Biochemist: The target is a putative quinol monooxygenase from Alphaproteobacteria, possibly just one domain of it, and the binder is a 93-residue minibinder.

Target sequence: MTQRDQLTAAEIRLIAIVQAKPGHEEAVADILKGAVELSRNEEGCLEYSLHRDREAAGRFVFIECWANADALAAHEQTAHFLHLGELLPQHIDGAVDILKLQSLY

Starting binder: RRVTEEDRRVAEEALRILREAGAPEEILERFENIVRRIRSIGEIVYNFYLLVSYYKLLKERGEADEEKRREYVEWVREDLDLLEKAVEKEERR

A model of the two together, with the target as the first chain:
């Protein structure tokens, strides 16, 4: 545990960016929706929301906040998370892009 | 969103898939109770679509053997507390 982690109250803020292949946009949306309600009910989930880019209909974004690293690690072992990892590769370009954020203010 | 009749059919298909995958009776009873209790909110049903889609992928890939079916059931079992919590939250609205 670092000093920075203590200053941010150990919260982990991230965004996850998913780019659907052309023609796969609705399949990706349906898959991603399947994880939202359960993720929101996980212990330590402070925010979990799914968004679609208004100007690029095939780009989807999760905005997430987890109480600490243990909560995020537990999320990554859930069935709803693992099912996304198995289903998405056939429908997306590249990998899911994850940006773990450090608050500057 | 409101639960449609098609949503209910997908939920029942998820239950049927759990039986096919060999889920123990305790898991089936908990899941069946969830299916009976959904009434008005469709967000829980998106998870059923996910469960059905993943199992169909396993079968399409020729990977729905006994070990993979057991793993699938275990993953669903681990999410059951969250599914039940989501239904309870819906019922309180």
């Amino acid at each position: 545990m670092t000093q920075r982690d203590q200053l941010t109250a150990a919260e982990i803020r991230l965004i996850a960016i998913v780019q659907a292949k052309p023609g796969h946009e609705e399949a990706v949306a349906d898959i991603l929706k399947g994880a939202v309600e359960l993720s929101r009910n996980e212990e330590g989930c402070l925010e979990y929301s799914l968004h679609r880019d208004r100007e690029a209909a095939g780009r989807f974004v999760f905005i997430e906040c987890w109480a600490n690293a243990d909560a995020l690690a537990a999320h990554e072992q859930t069935a709803h998370f693992l099912h996304l990892g198995e289903l998405l590769p056939q429908h997306i370009d590249g990998a899911v892009d994850i940006l773990k954020l450090q608050s500057l203010y | 969103r409101r639960v449609t009749e098609e949503d209910r059919r997908v939920a029942e298909e998820a239950l049927r898939i759990l039986r096919e995958a060999g889920a123990p009776e305790e898991i089936l009873e908990r899941f069946e109770n969830i299916v009976r209790r959904i009434r008005s909110i469709g967000e829980i049903v998106y998870n059923f679509y996910l469960l059905v889609s993943y199992y169909k992928l396993l079968k399409e890939r020729g990977e729905a053997d006994e070990e993979k079916r057991r793993e699938y059931v275990e993953w669903v079992r681990e999410d059951l507390d969250l599914l039940e919590k989501a239904v309870e939250k819906e019922e309180r609205r």

Where do they meet?

Structural biologist: On a mostly helical surface of the target, spanning Asp30 to Glu42 and Ala79 to Gln90. All the structures and binding effects we discuss are computed, not measured at the bench. Each candidate carries substitutions in the binder and is compared with the template, the best design so far.

Biochemist: Does Trp75His hurt binding?

Structural biologist: Yes, it is predicted to hurt badly. Trp75, on the binder's fourth helix, lies against target Ala79, Leu82 and His83. With the smaller, more polar histidine, no reliable pose emerges. Losing that broad ring may cost too much in this background.

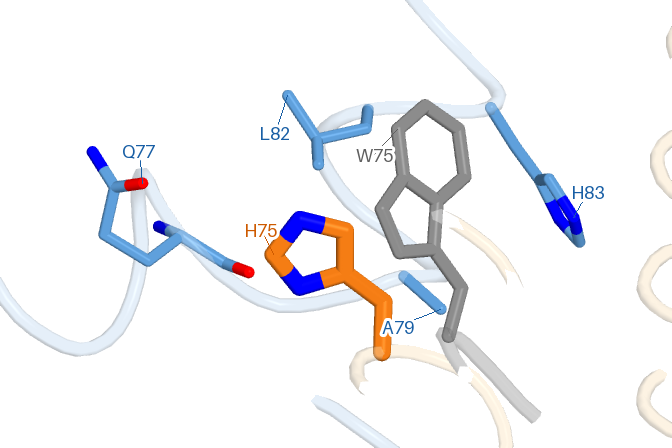
Trp75His near target Ala79, Leu82 and His83, with the old side chain gray, the new one orange and target residues blue. The close-ups each come from a single predicted structure, whose polar contacts are dashed; the discussion ignores those that don't recur across predictions.

Biochemist: Is the effect of Leu51Phe+Tyr72Phe positive, negative or null?

Structural biologist: Strongly negative in the prediction. Leu51 on the third helix and Tyr72 on the fourth only graze target His83. Phe51 settles against it, but Phe72 has no lasting partner. Binder Leu50 also loses target Leu84, and binder Lys85 loses target Asn41. I cannot apportion the blame.

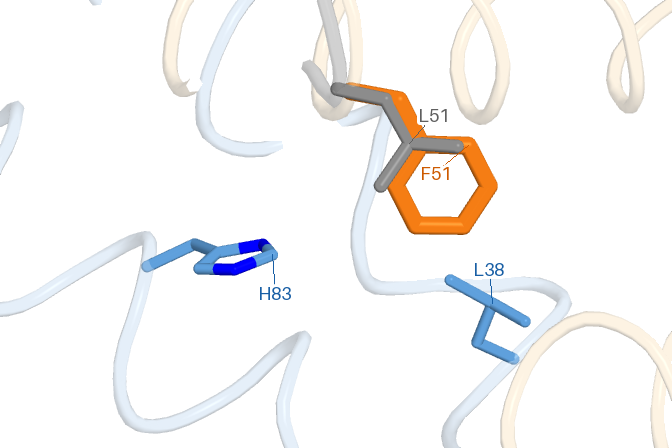
Leu51Phe beside target Leu38 and His83.

Biochemist: If we make Ile41Phe, do we lose affinity?

Structural biologist: Yes, predicted affinity falls sharply. Ile41 sits in a binder loop with no consistent hold on the target, yet with phenylalanine the complex cannot be placed confidently. The contacts do not explain why.

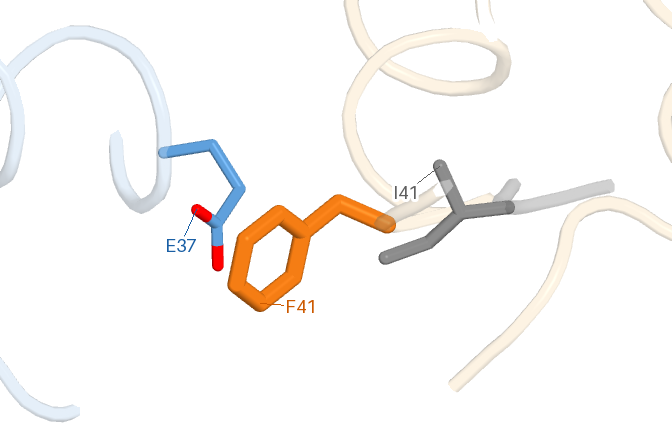
Ile41Phe near target Glu37.

Biochemist: How does Asp79His change affinity?

Structural biologist: It probably lowers it greatly. Asp79, on the fourth helix, touches target Leu38, Ala79 and His80, and hydrogen-bonds to both the backbone and side chain of His80. The variant has no dependable pose. A compact carboxylate accepts hydrogen bonds in an arrangement that a bulkier imidazole presumably cannot copy.

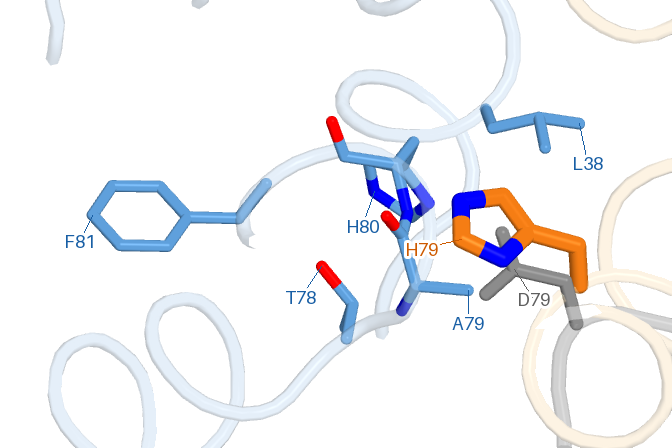
Asp79His laid onto the template's pose, near target Leu38, Ala79 and His80.

Biochemist: What is the binding outcome of Tyr54Ser+Arg61Asn?

Structural biologist: Severely impaired binding, as modelled. On the third helix, Tyr54 rests on target His83 and Glu86, while Arg61 forms a salt bridge with Glu86. Ser54 still touches His83 and hydrogen-bonds to it, but neither new residue holds Glu86. Binder Tyr72 picks up a hydrogen bond there, while binder Leu50 and Lys85 lose target Leu84 and Asn41, respectively. The new bonds apparently cannot make up for the losses.

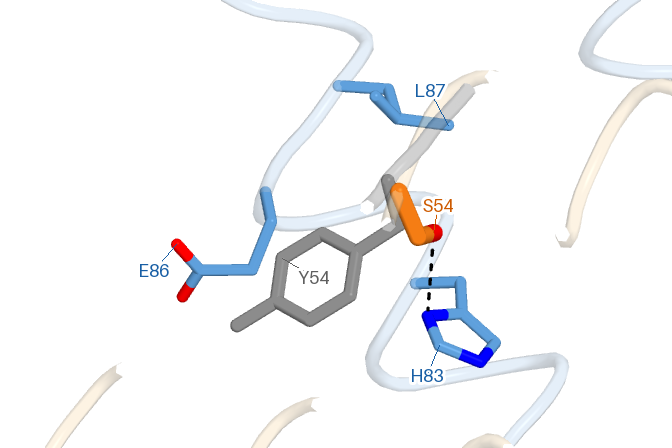
Tyr54Ser beside target His83, Glu86 and Leu87.

Biochemist: Does Leu82Thr make the binder stickier?

Structural biologist: No, it is predicted to be far less sticky, with no convincing pose. Binder Leu82, on the fourth helix, leans on target Asn41 and Glu42. Even polar residues offer carbon surface to pack against, and threonine may be too short to reach it. Its branching also suits a helix less well.

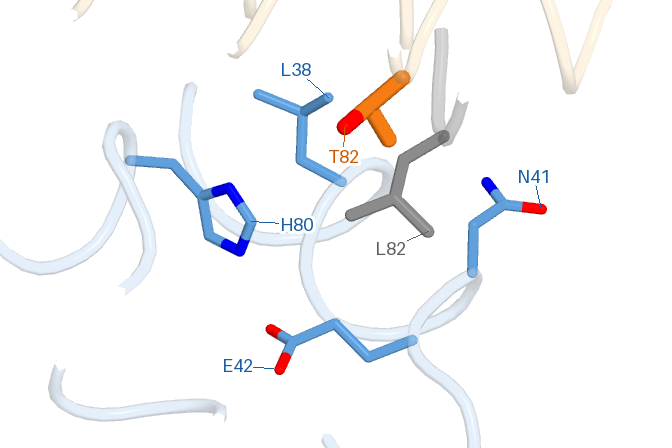
Leu82Thr near target Leu38, Asn41 and Glu42.

Biochemist: Does Arg61Asn on its own hurt binding?

Structural biologist: Yes, heavily, according to the prediction. Where arginine paired with target Glu86, the short, neutral asparagine can form no salt bridge, and the pose becomes uncertain. This substitution is damaging even without Tyr54Ser, which suggests that the charge pair matters.

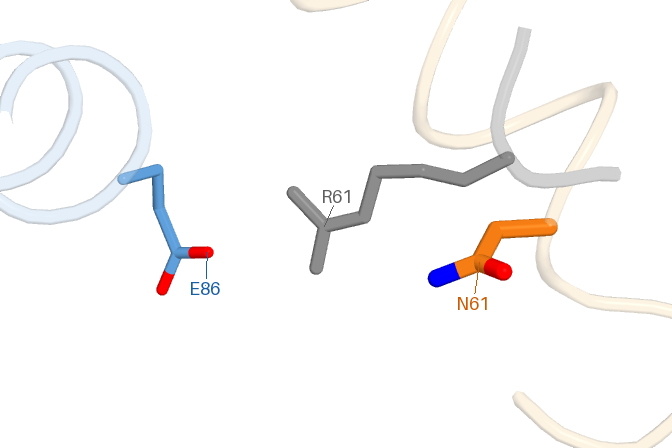
Arg61Asn laid onto the template's pose, near target Glu86.

Biochemist: Is Tyr54Trp positive, negative or null for affinity?

Structural biologist: The computed effect is very negative. Tryptophan keeps tyrosine's contact with target His83 but drops Glu86. Binder Leu50 comes away from target His80 and Leu84, and binder Ser53 from target Leu87. The larger ring may keep the third helix from seating closely.

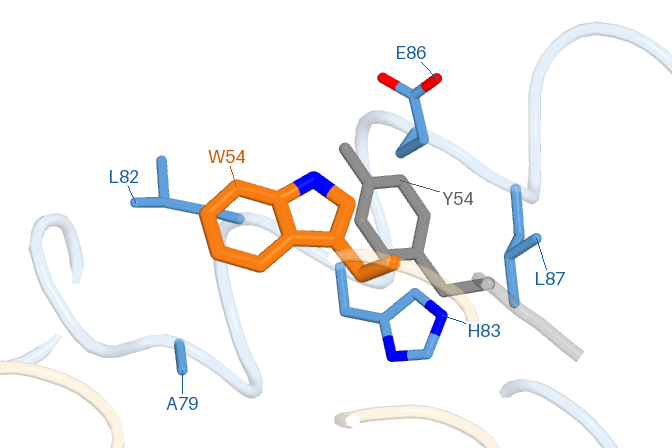
Tyr54Trp among target His83, Glu86 and Leu87.

Biochemist: Do we lose affinity with Asn47Ala?

Structural biologist: No, we gain predicted affinity. Asn47, on the third helix, touches target Leu38 and hydrogen-bonds to the backbone of target Gly34. Alanine keeps only the Leu38 contact. Binder Leu50 also loses target His83, and binder Asp79 its bond to the target's His80 backbone, so the contacts alone do not explain the gain. Perhaps a small, helix-favoring methyl suits this tight spot better than an amide that must shed water. This candidate becomes the template.

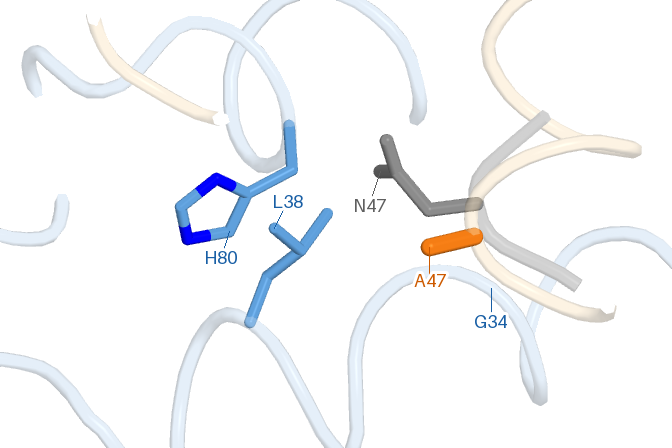
Asn47Ala facing target Gly34, Leu38 and His80.

Biochemist: On that template, how does Glu43Lys+Arg61Ile change affinity?

Structural biologist: It is expected to lower it substantially. Both sit on the third helix: Glu43 gives up its contact with target Glu37, and Arg61 its salt bridge with target Glu86. Neither replacement finds a steady partner, despite lysine's complementary charge. The binder shifts, its Tyr72 engaging Glu86 and its Asp79 regaining the target's His80 backbone, while Ala47 and Leu50 lose contacts with target Leu38, Gly34 and Leu84. The missing salt bridge is a plausible cause, though not isolated here.

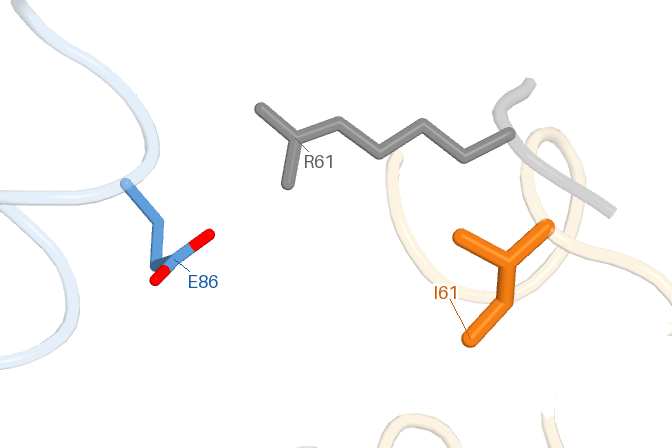
Arg61Ile near target Glu86.

Biochemist: How would you characterise the outcome of Ala47Gly?

Structural biologist: Greatly impaired binding is predicted. Alanine's methyl sits against target Leu38, whereas glycine only brushes Gly34 and Leu38. Glycine also tends to loosen helices. I infer that this position needs a small side chain, but does need one.

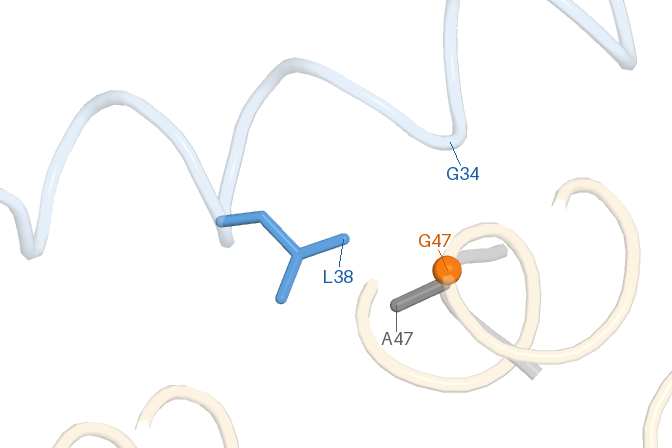
Ala47Gly facing target Gly34 and Leu38.

Biochemist: Is the binder stickier with Tyr54Arg?

Structural biologist: No, much less sticky in the model. Arginine touches target His83 and Glu86 as tyrosine did and adds a salt bridge to Glu86, while binder Leu50 regains His83. However, Leu50 loses target Leu84, and binder Tyr49 loses target Asp30. Taken with serine and tryptophan, this suggests that tyrosine's particular shape matters more than an extra polar bond.

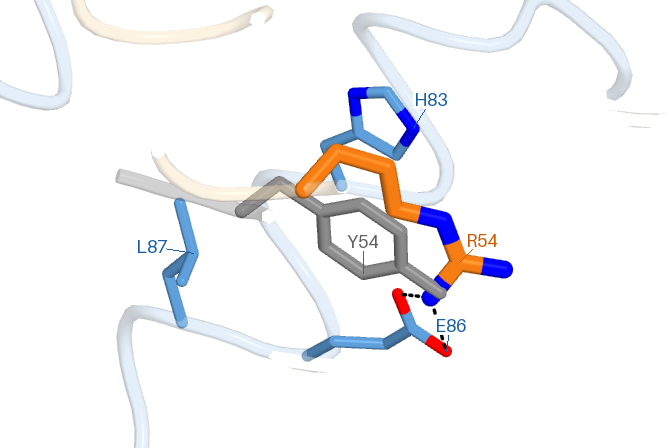
Tyr54Arg beside target His83, Glu86 and Leu87.

Biochemist: Does Ala47Leu+Leu50Thr hurt binding?

Structural biologist: Yes, the predicted damage is large, and no trustworthy pose remains. In the template, Ala47 meets target Leu38, and Leu50, a helical turn away, nestles among target Gly34, His80 and Leu84. Leu47 could crowd the interface and Thr50 could leave a hollow, but their effects cannot be separated.

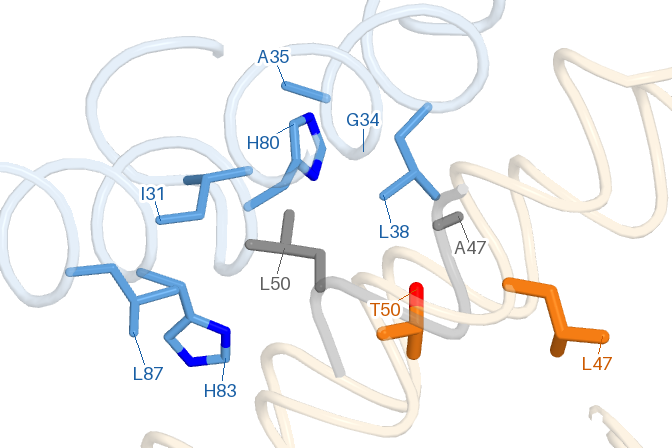
Ala47Leu+Leu50Thr laid onto the template's pose, near target Gly34, Leu38, His80 and Leu87.

Biochemist: Is the effect of Ile44Phe positive, negative or null?

Structural biologist: Negative by a wide margin, as computed. Ile44, on the third helix, touches target Glu37 in the template. Phenylalanine makes no stable contact with the target, and binder Leu50 slips off target Leu84. The rigid ring may fit poorly where the helix begins.

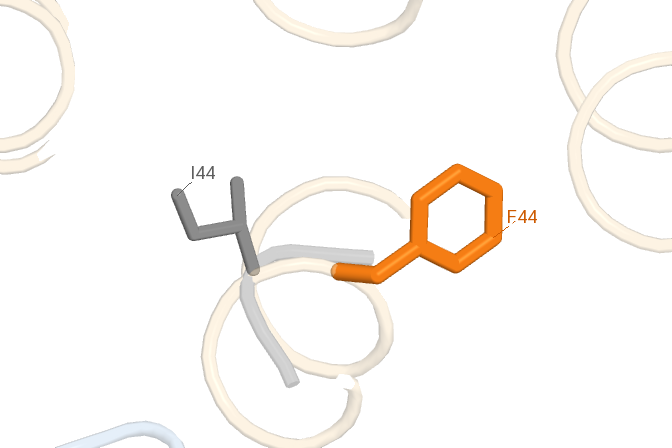
Ile44Phe with the old binder laid onto the new pose and no target residue close enough to draw.

Biochemist: If we make Ile41Phe+Trp75His, do we lose affinity?

Structural biologist: No, predicted affinity rises. Phe41 reaches from its loop to target Glu37, where isoleucine had no regular contact. His75 keeps target Ala79, gives up Leu82, and trades tryptophan's packing on His83 for a hydrogen bond. Each substitution fares badly alone in the starting design, so the gain may depend on their pairing, on Ala47, or on both. Neither earns the credit individually, and both join Ala47 in the template.

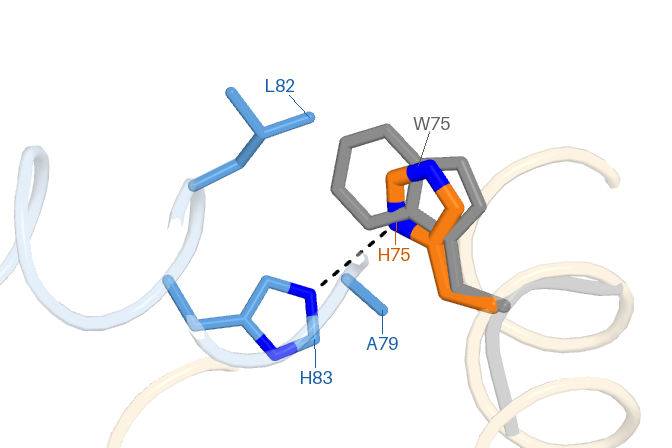
Trp75His beside target Ala79, Leu82 and His83.

Biochemist: How does Tyr46Gln+His75Tyr change affinity from there?

Structural biologist: It probably lowers it a great deal. Gln46, on the third helix, still touches target Lys33 as tyrosine did. Tyr75 keeps target Ala79 and recovers Leu82, but lacks the hydrogen bond to His83. That bond may matter in this template, although losing the ring at position 46 could also contribute.

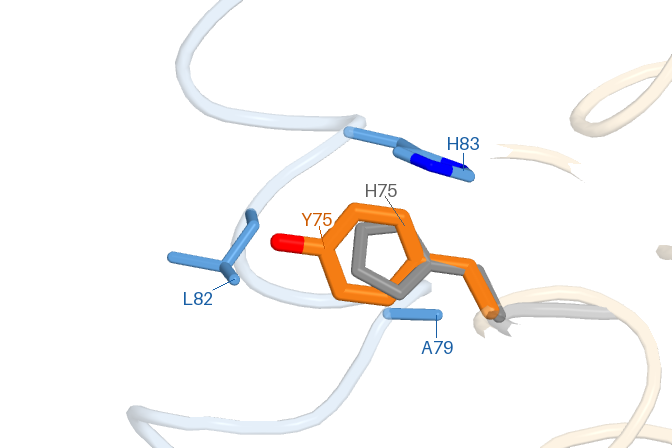
His75Tyr beside target Ala79, Leu82 and His83.

Biochemist: Characterise the binding outcome of Tyr72Trp.

Structural biologist: The prediction is badly impaired binding. Tyr72 now lies against target His83, whereas tryptophan touches target Leu82 instead, and the salt bridge between binder Arg61 and target Glu86 disappears. The extra bulk seems to disturb this end of the interface.

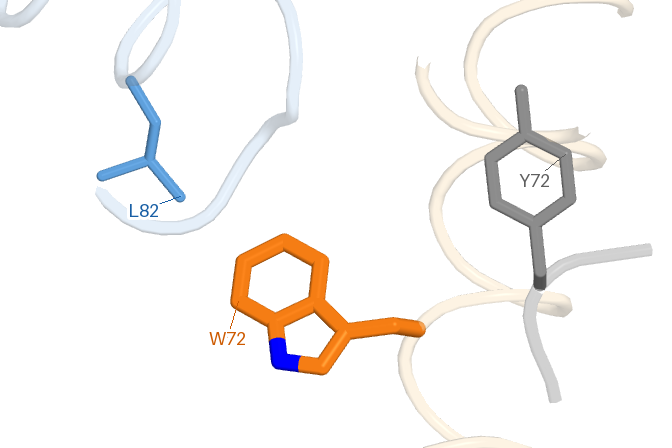
Tyr72Trp near target Leu82, with the old binder laid onto the new pose.

Biochemist: Does Tyr54Arg+Lys89His make the binder stickier?

Structural biologist: No, it is expected to be far less sticky, and its placement is unreliable. The pair removes the Tyr54 ring from target His83 and Glu86, along with the fourth-helix lysine that hydrogen-bonds to target Asn41. Tyr54Arg is harmful alone on the previous template, so this says little about His89.

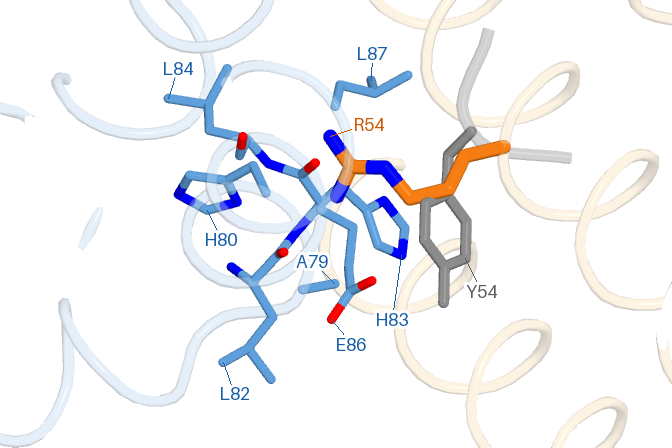
Tyr54Arg laid onto the template's pose, near target His83, Glu86 and Leu87.

Biochemist: Which design comes out best overall?

Structural biologist: The one carrying Ile41Phe+Asn47Ala+Trp75His. It is predicted to bind far better than the starting design, with a confidently modelled interface.

Its sequence is: RRVTEEDRRVAEEALRILREAGAPEEILERFENIVRRIRSFGEIVYAFYLLVSYYKLLKERGEADEEKRREYVEHVREDLDLLEKAVEKEERR

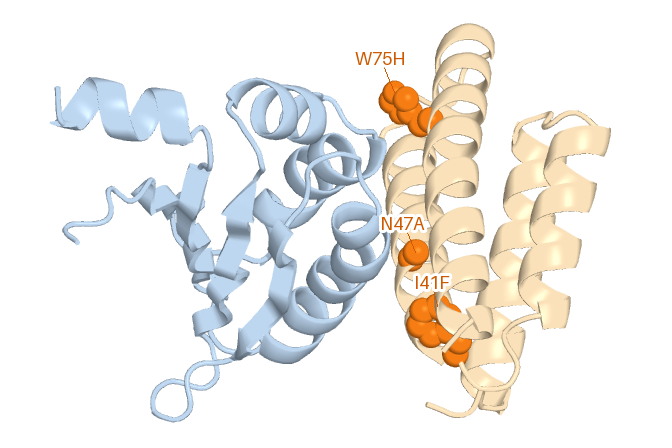
The whole final complex, with the target pale blue, the binder pale orange and the side chains that differ from the start as orange spheres.

Biochemist: So what does this target want from a binder?

Structural biologist: The predictions favor a close, nonpolar center. Binder Ala47 offers a methyl to target Leu38, which binder Leu82 and Leu83 also cover, and Leu50 sits among target Gly34, His80 and Leu84. Rings surround that center: Phe41 on target Glu37, Tyr46 on Lys33, Tyr49 on Asp30, and Tyr54 and Tyr72 on His83. Binder Ser53 and Leu57 cover target Leu87.

They also favor well-placed polar partners: a long, positive Arg61 for target Glu86, a compact Asp79 for His80, and Lys85 and Lys89 for Asn41. His75 suits target His83, but is favored only in the company of Phe41 and Ala47.

They argue against glycine at binder position 47, phenylalanine at 44, tryptophan at 54 or 72, arginine at 54, histidine at 79, threonine at 82, and removing the charge at 61. An added hydrogen bond or salt bridge seems worthwhile only when the packing around it survives.